Substitutions in a minibinder against an OmpA family protein

The target, an OmpA family protein from Olivibacter (possibly one domain of it): MKKTAINLGLAALFSAATISTYSFANGNLIKKEITKSVKAKESFNNIEFGFDKATISRDFEAELDELVAVAKENGYAIKLSGHADAIGEYVYNWKLSKSRADQVKNYLVNKGVSASKIASTEFGDTKPIASNATSEGRKKNRRVEIEIVD

The starting design, a minibinder of 91 residues: SESESDDEEEYRRLIRKVRRSGKPKYFVALAKFRKRLGKKYASDPEKKKEAKRNLKKAVFYFKAALNDKDDDSLSDSEKAEARRQLAEILQ

This is the structural model for those sequences.
Amino acid sequence: MKKTAINLGLAALFSAATISTYSFANGNLIKKEITKSVKAKESFNNIEFGFDKATISRDFEAELDELVAVAKENGYAIKLSGHADAIGEYVYNWKLSKSRADQVKNYLVNKGVSASKIASTEFGDTKPIASNATSEGRKKNRRVEIEIVD
Amino acid sequence: SESESDDEEEYRRLIRKVRRSGKPKYFVALAKFRKRLGKKYASDPEKKKEAKRNLKKAVFYFKAALNDKDDDSLSDSEKAEARRQLAEILQ
């Protein structure tokens, strides 16, 4: 799905928007429509960061470009939540997590999403999703979470 | 005070090394540093929050050093010493 940005492929694959299934119950044909949102909005991956870095890895540019396309096409707002692992002081990690969220915001703005549609928030090291006692878990905690808000 | 300025410089050196390489030996060094500060502040009734915060960070850094399975920067005796110091804090 090249330009669709969407979903289509993006979307389509799915993008379709709607998948119809049929079943029988009590002798009646029942149609169910399952809408597969091309928005895929709540399924955007976390953006992960290297040790002590707020720079965005090239590995995440495709994910962010898709987010740009979906947000611009649908007029969605985006909430970015920055996080850090637990190495270091709380205040430092708060600032690092803010820098991470701001870098993602800057990327989206540079690609044409209106700044007024993007809110960035930071949580420092206070909301881990994996163990900070392992290097693998710390890698998962160094992240920006993406939420599409309609 | 000169002693507090020296502590701040030591912290900055240690945290930079931990962030740059992530090796267990630097987590142990940072843990020992935080334990020392925690004990130093524990004797001051007005710094109990600082003491507790430092001791909690020391525990975290000791555990991080001991849980890293992919590193050989600590000898067995250094690991045993780290475990002893961790246990001292947790008792």
């Amino acid at each position: 799905m090249k330009k669709t940005a969407i979903n289509l492929g993006l979307a389509a694959l799915f993008s379709a928007a709607t998948i119809s299934t049929y079943s029988f119950a009590n002798g009646n044909l029942i149609k169910k429509e399952i809408t597969k949102s091309v928005k895929a909005k709540e399924s955007f991956n976390n953006i992960e960061f290297g040790f002590d870095k707020a720079t965005i890895s090239r590995d995440f540019e495709a994910e962010l470009d898709e987010l740009v396309a979906v947000a611009k096409e649908n007029g969605y707002a985006i909430k970015l939540s920055g996080h850090a692992d637990a190495i270091g002081e709380y205040v430092y990690n708060w600032k690092l997590s803010k820098s991470r969220a701001d870098q993602v915001k800057n990327y989206l703005v540079n690609k044409g999403v209106s700044a007024s549609k993007i809110a960035s928030t930071e949580f420092g090291d206070t909301k881990p999703i994996a163990s900070n006692a392992t290097s693998e878990g710390r890698k998962k905690n160094r992240r920006v979470e993406i939420e599409i808000v309609d | 005070s000169e002693s507090e300025s020296d502590d701040e410089e030591e912290y900055r050196r240690l945290i930079r090394k931990v962030r740059r390489s992530g090796k267990p030996k630097y987590f142990v060094a940072l843990a020992k540093f935080r334990k020392r500060l925690g004990k130093k502040y524990a004797s001051d009734p007005e710094k109990k929050k600082e003491a507790k915060r430092n001791l909690k960070k020391a525990v975290f850094y000791f555990k991080a050093a001991l849980n890293d399975k992919d590193d050989d920067s600590l000898s067995d005796s250094e690991k045993a010493e780290a475990r002893r110091q961790l246990a001292e804090i947790l008792q």

The site on the target is mostly loop: F51 and D52, the stretch A86, I87, G88 and E89, and N132 to T134. Helices contribute Y92, S135 and R138. The binder faces this surface with three helices.

All structures and outcomes here reflect how a prediction model sees the interface, and none comes from an experiment. Each step is compared with the reference, the best design so far, which at first is the starting design.

1. What happens when the binder takes Y11F and R19E, both in helix 1? The variant ranks lower and is dropped. In the reference, Y11 rests against target E89 and hydrogen-bonds to its backbone. R19 forms a salt bridge with target D52, lies against D52 and Y92, and hydrogen-bonds to Y92 and the I87 backbone. The substitutions remove a hydroxyl and reverse a charge, and the model no longer places the binder reliably. Either could be responsible.

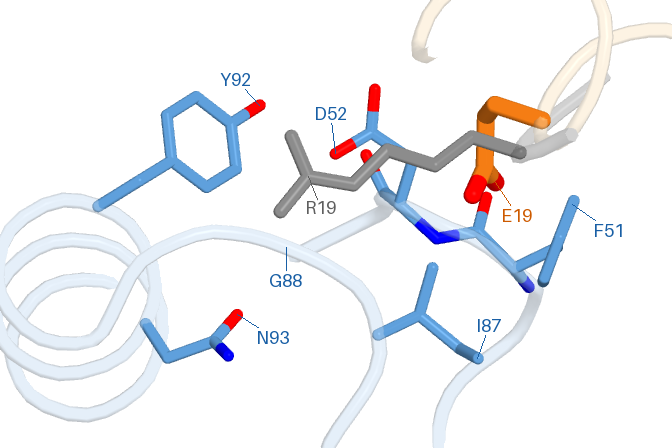
R19E laid onto the reference pose near target D52, I87 and Y92, with the old side chain gray, the new one orange and target residues blue. Here and below, any dashes link polar atoms that lie close in one sampled model; the text follows the consensus of the predictions, so the two can differ.

2. How does Y11F fare alongside S5D, also in helix 1? This pair ranks lower too, and the reference stays. Binder S5 has no stable contact with the target, while phenylalanine at 11 cannot make the tyrosine's hydrogen bond to E89. No dependable pose emerges. Since both variants so far share Y11F, the missing hydroxyl is a reasonable suspect, though it is not tested alone.

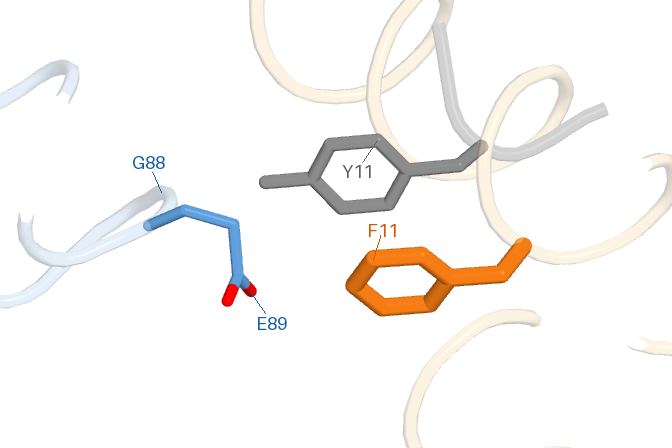
Y11F beside target G88 and E89.

3. What about R19E together with R53K in helix 3? Predicted binding is greatly improved, and both substitutions enter the new reference. E19 gives up the arginine's contacts with target D52 and I87, sits against G88 and Y92, and hydrogen-bonds to the E89 backbone. Binder R20 takes over the salt bridge to D52 and the hydrogen bond to Y92, while binder I15 shifts from I87 to E89. R53 only grazed E89, and K53 has no lasting contact. The binder also loses the R34 salt bridge to E89 and the K57 hydrogen bond to the A86 backbone.

A carboxylate is a good acceptor for a backbone NH, which may offset the nearby negative charge of E89. The rearranged interface seems to fit better, but this step cannot divide the credit between the two substitutions.

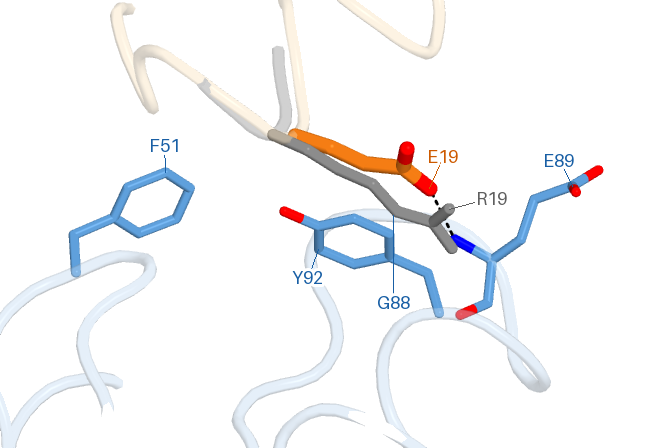
R19E near target F51, G88, E89 and Y92, with the old binder laid onto the new pose.

4. Where do V18P in helix 1 and F60K in helix 3 leave the design? It is far less likely to bind, by the model, and is set aside. Binder V18 brushes target F51, I87 and G88, and F60 packs against A86, I87 and N132. Proline tends to break a helix, and lysine puts a charge where an aromatic ring covers a largely nonpolar patch. Either could explain why the pose becomes uncertain.

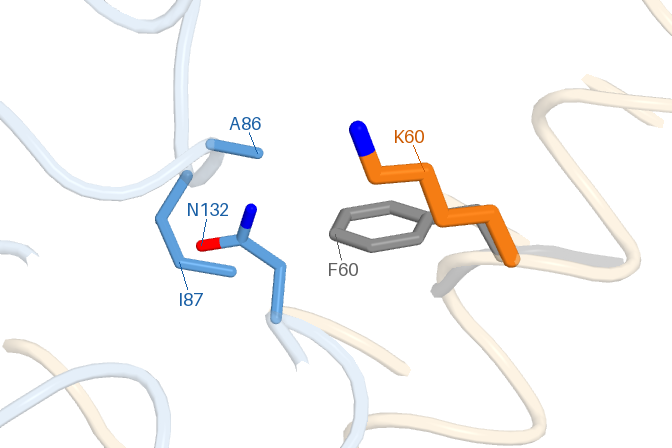
F60K laid onto the reference pose beside target A86, I87 and N132.

5. What is the effect of A64L alone, in helix 3? The variant is far inferior by the score. Binder A64 makes only glancing contact with target A133 and R138, and with leucine there the model finds no convincing placement. The likely reading is that the space suits a methyl group and a larger side chain crowds it. A64 stays.

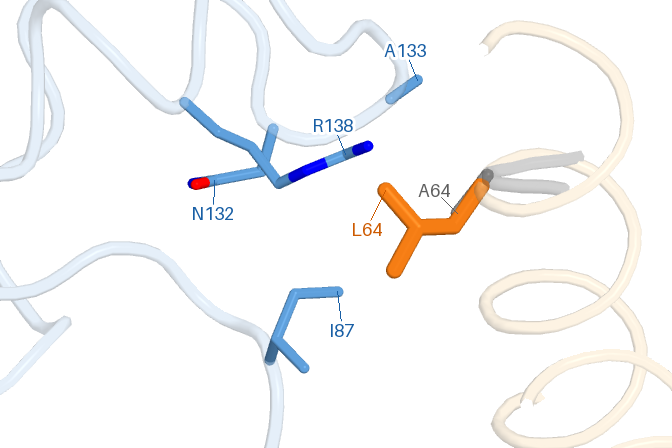
A64L laid onto the reference pose among target I87, N132, A133 and R138.

6. How do S21A in helix 1 and F60P in helix 3 compare with the reference? They rank much lower and are discarded. Binder S21 is at the edge of contact with target F51, so alanine looks like the milder change. Proline at 60 removes the ring from A86, I87 and N132 and may also distort helix 3. That is the more plausible cause of the unresolved pose, although the pairing leaves it unproven.

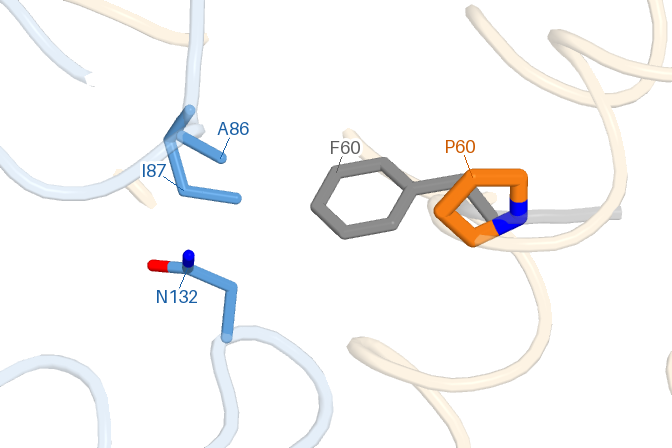
F60P laid onto the reference pose beside target A86, I87 and N132.

7. What does Y61L do in helix 3? The result is expected to be a much weaker binder, so Y61 is retained. The tyrosine lies against target I87 and hydrogen-bonds to the G88 backbone. Leucine is hydrophobic but has neither the flat ring nor the hydroxyl, and no reliable complex is predicted. Nonpolar bulk alone appears insufficient here.

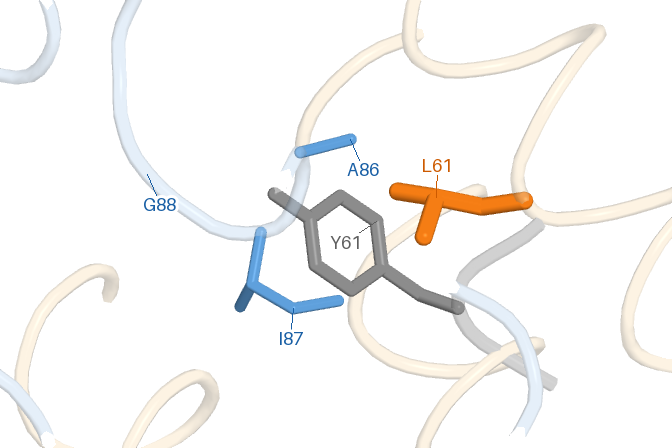
Y61L near target A86, I87 and G88.

8. What follows from K32L in helix 2 with K57E in helix 3? Predicted binding is sharply reduced, and neither is kept. The model cannot settle on a pose, yet neither lysine touches the target consistently in the reference, so the contacts do not explain the result. The binder's own fold or its more negative charge may be involved.

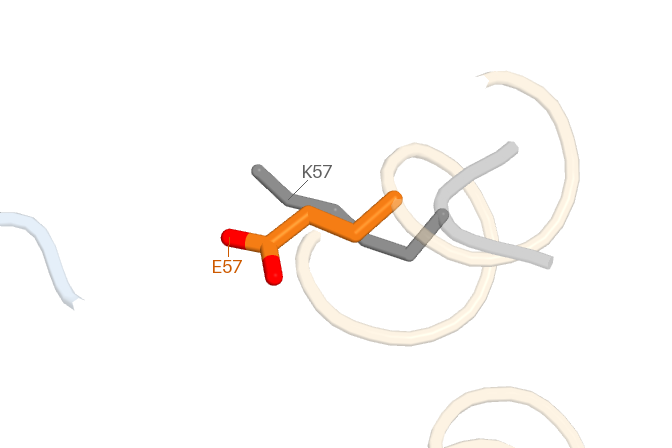
K57E, with no target residue close enough to be drawn.

9. How does the design respond to E19R in helix 1 plus F27Y in helix 2? It ranks far lower, leaving the reference in place. Restoring arginine removes the carboxylate that bonds to the backbone of target E89, and it might compete with binder R20 for D52. F27Y adds a hydroxyl to a ring that rests on target I87. The variant has no trustworthy pose, and this step alone cannot say which change is at fault.

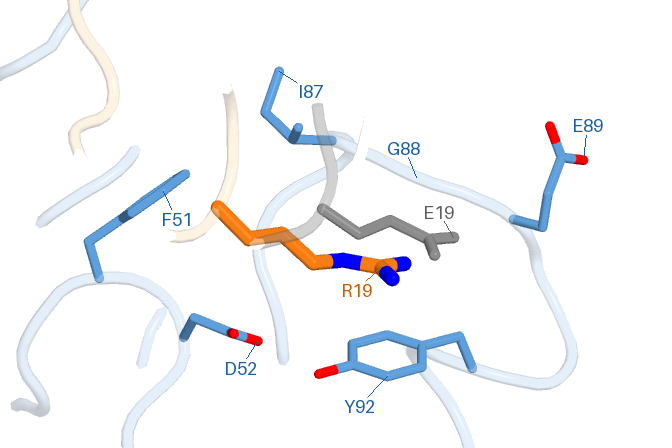
E19R near target D52, G88, E89 and Y92.

10. What comes of Y11I in helix 1 and F60V in helix 3? By the score, the pair is far inferior and is not carried forward. Binder I11 loses the tyrosine's packing and hydrogen bond with target E89. V60 still reaches A86, but not I87 or N132. Elsewhere, E19 loses its hold on the E89 backbone and Y92, and the salt bridge from R20 to D52 breaks.

Binder R34 regains E89, K57 regains the A86 backbone and K53 meets target Y90, without making up the difference. The shorter side chains apparently let the interface shift, though their separate effects are unknown.

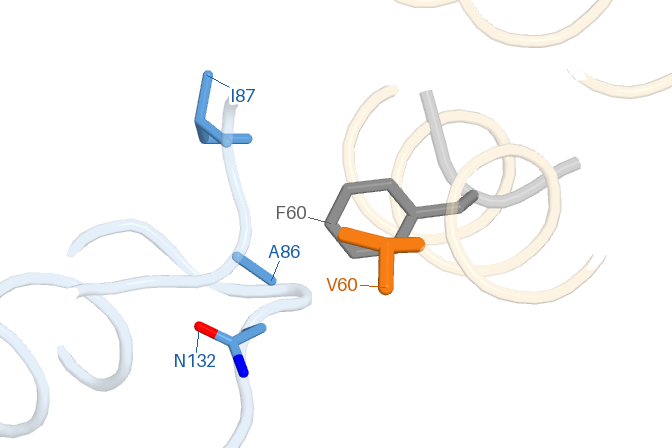
F60V beside target A86, I87 and N132.

11. What does F27Y do by itself? It ranks higher and joins the reference. Binder Y27 packs against target I87 just as F27 does, and no hydrogen bond from its hydroxyl to the target appears, so its contacts leave the gain unexplained. The result does point to E19R as the cause of the drop in step 9, which supports glutamate at 19 in this background.

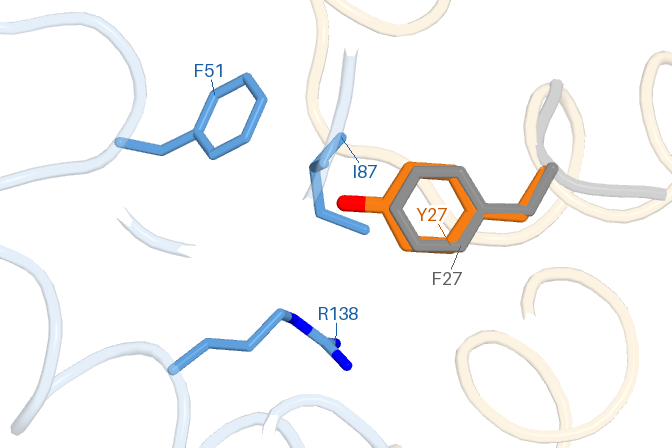
F27Y near target F51, I87 and R138.

12. How does Y61M in helix 3 turn out? The model finds it much less likely to bind, and the tyrosine stays. Methionine is flexible and could in principle cover target I87, but it cannot reproduce the hydroxyl's bond to the G88 backbone. As with leucine, the binder's position becomes uncertain, suggesting that the ring, the hydroxyl or both are needed.

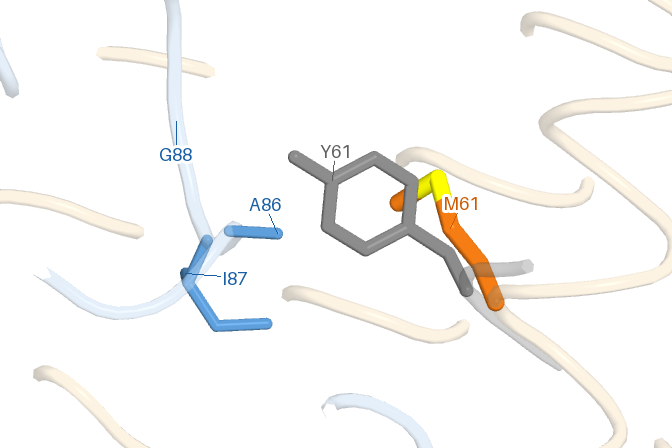
Y61M laid onto the reference pose near target A86, I87 and G88.

13. What happens with R20K in helix 1? Predicted binding is essentially unchanged, so the reference keeps R20. Lysine preserves the salt bridge to target D52 but loses the hydrogen bond to Y92. That bond seems dispensable while D52 has a partner.

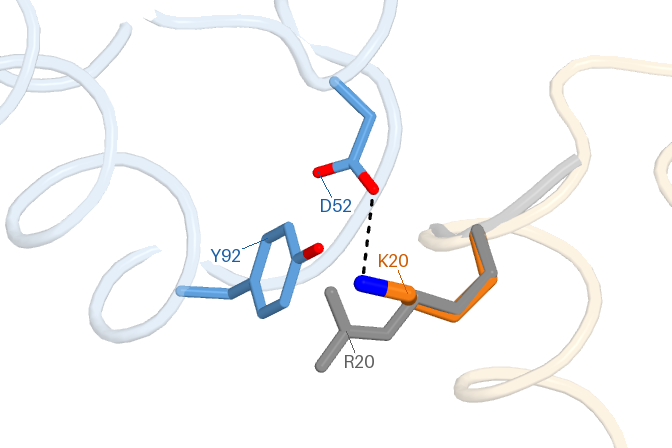
R20K beside target D52 and Y92.

14. And R20H at the same position? It ranks about level with the reference, which again stays. Histidine replaces the salt bridge with a hydrogen bond to target D52, and it both hydrogen-bonds to Y92 and packs against it. Taken with lysine, this suggests that several polar partners for D52 serve about equally well.

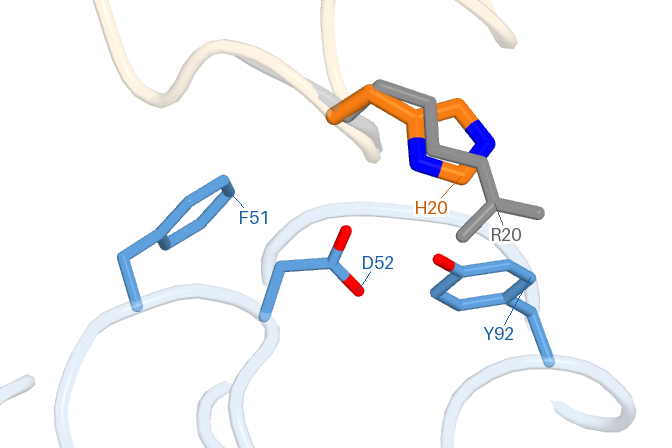
R20H near target F51, D52 and Y92.

15. What results from F60K and Y61K together in helix 3? The variant is expected to bind far more weakly and is dropped. Both binder rings flanking target I87 give way to flexible, charged chains, and the model yields no credible pose. Lysine probably covers this nonpolar surface poorly, although the two substitutions are not separated here.

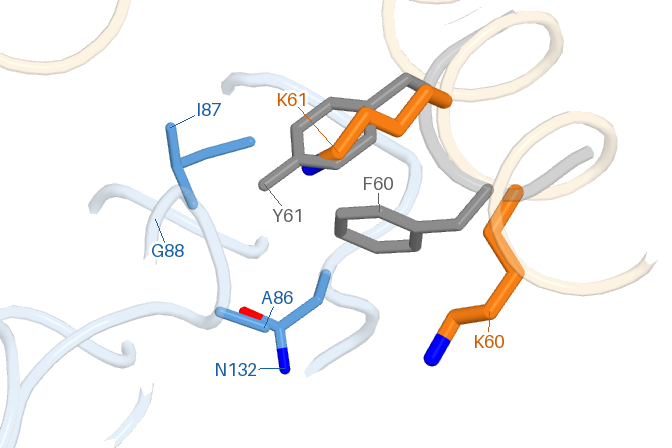
F60K and Y61K laid onto the reference pose near target A86, I87, G88 and N132.

The best design overall is the reference from step 11, carrying R19E, F27Y and R53K: SESESDDEEEYRRLIRKVERSGKPKYYVALAKFRKRLGKKYASDPEKKKEAKKNLKKAVFYFKAALNDKDDDSLSDSEKAEARRQLAEILQ

It ranks far above the starting design, and its interface is predicted with confidence. Its contacts also include a salt bridge from binder R12 to target E89, and binder N67 resting on T134 while hydrogen-bonding to the A133 backbone.

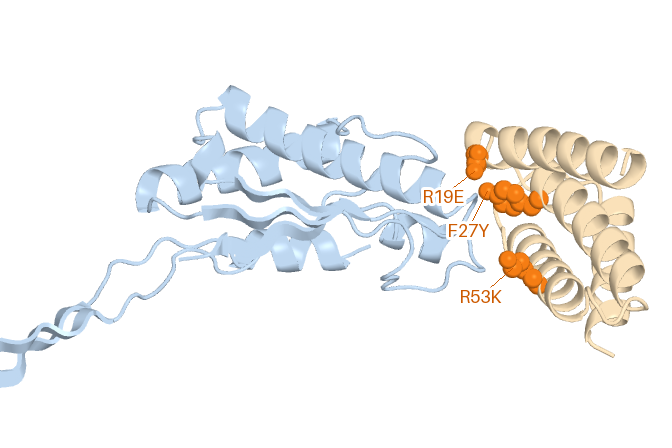
The final complex, with the target pale blue, the binder pale orange and the side chains that differ from the start as orange spheres.

The predictions favor a binder that surrounds the target's A86 to E89 loop with aromatic rings and bonds to its backbone. Binder Y27, F60 and Y61 cover I87, with tyrosine preferred to phenylalanine at 27, and Y61 also bonds to G88. Y11, R12 and I15 engage E89. Glutamate at 19, which arrives with K53, bonds to the E89 backbone, while arginine, lysine or histidine at 20 can partner D52.

The predictions argue against leucine at 64, where a small side chain seems to fit, against leucine or methionine at 61, and against restoring arginine at 19. Replacing Y11 or F60, putting proline in the interface helices and combining K32L with K57E are also disfavored, though that evidence comes only from paired substitutions.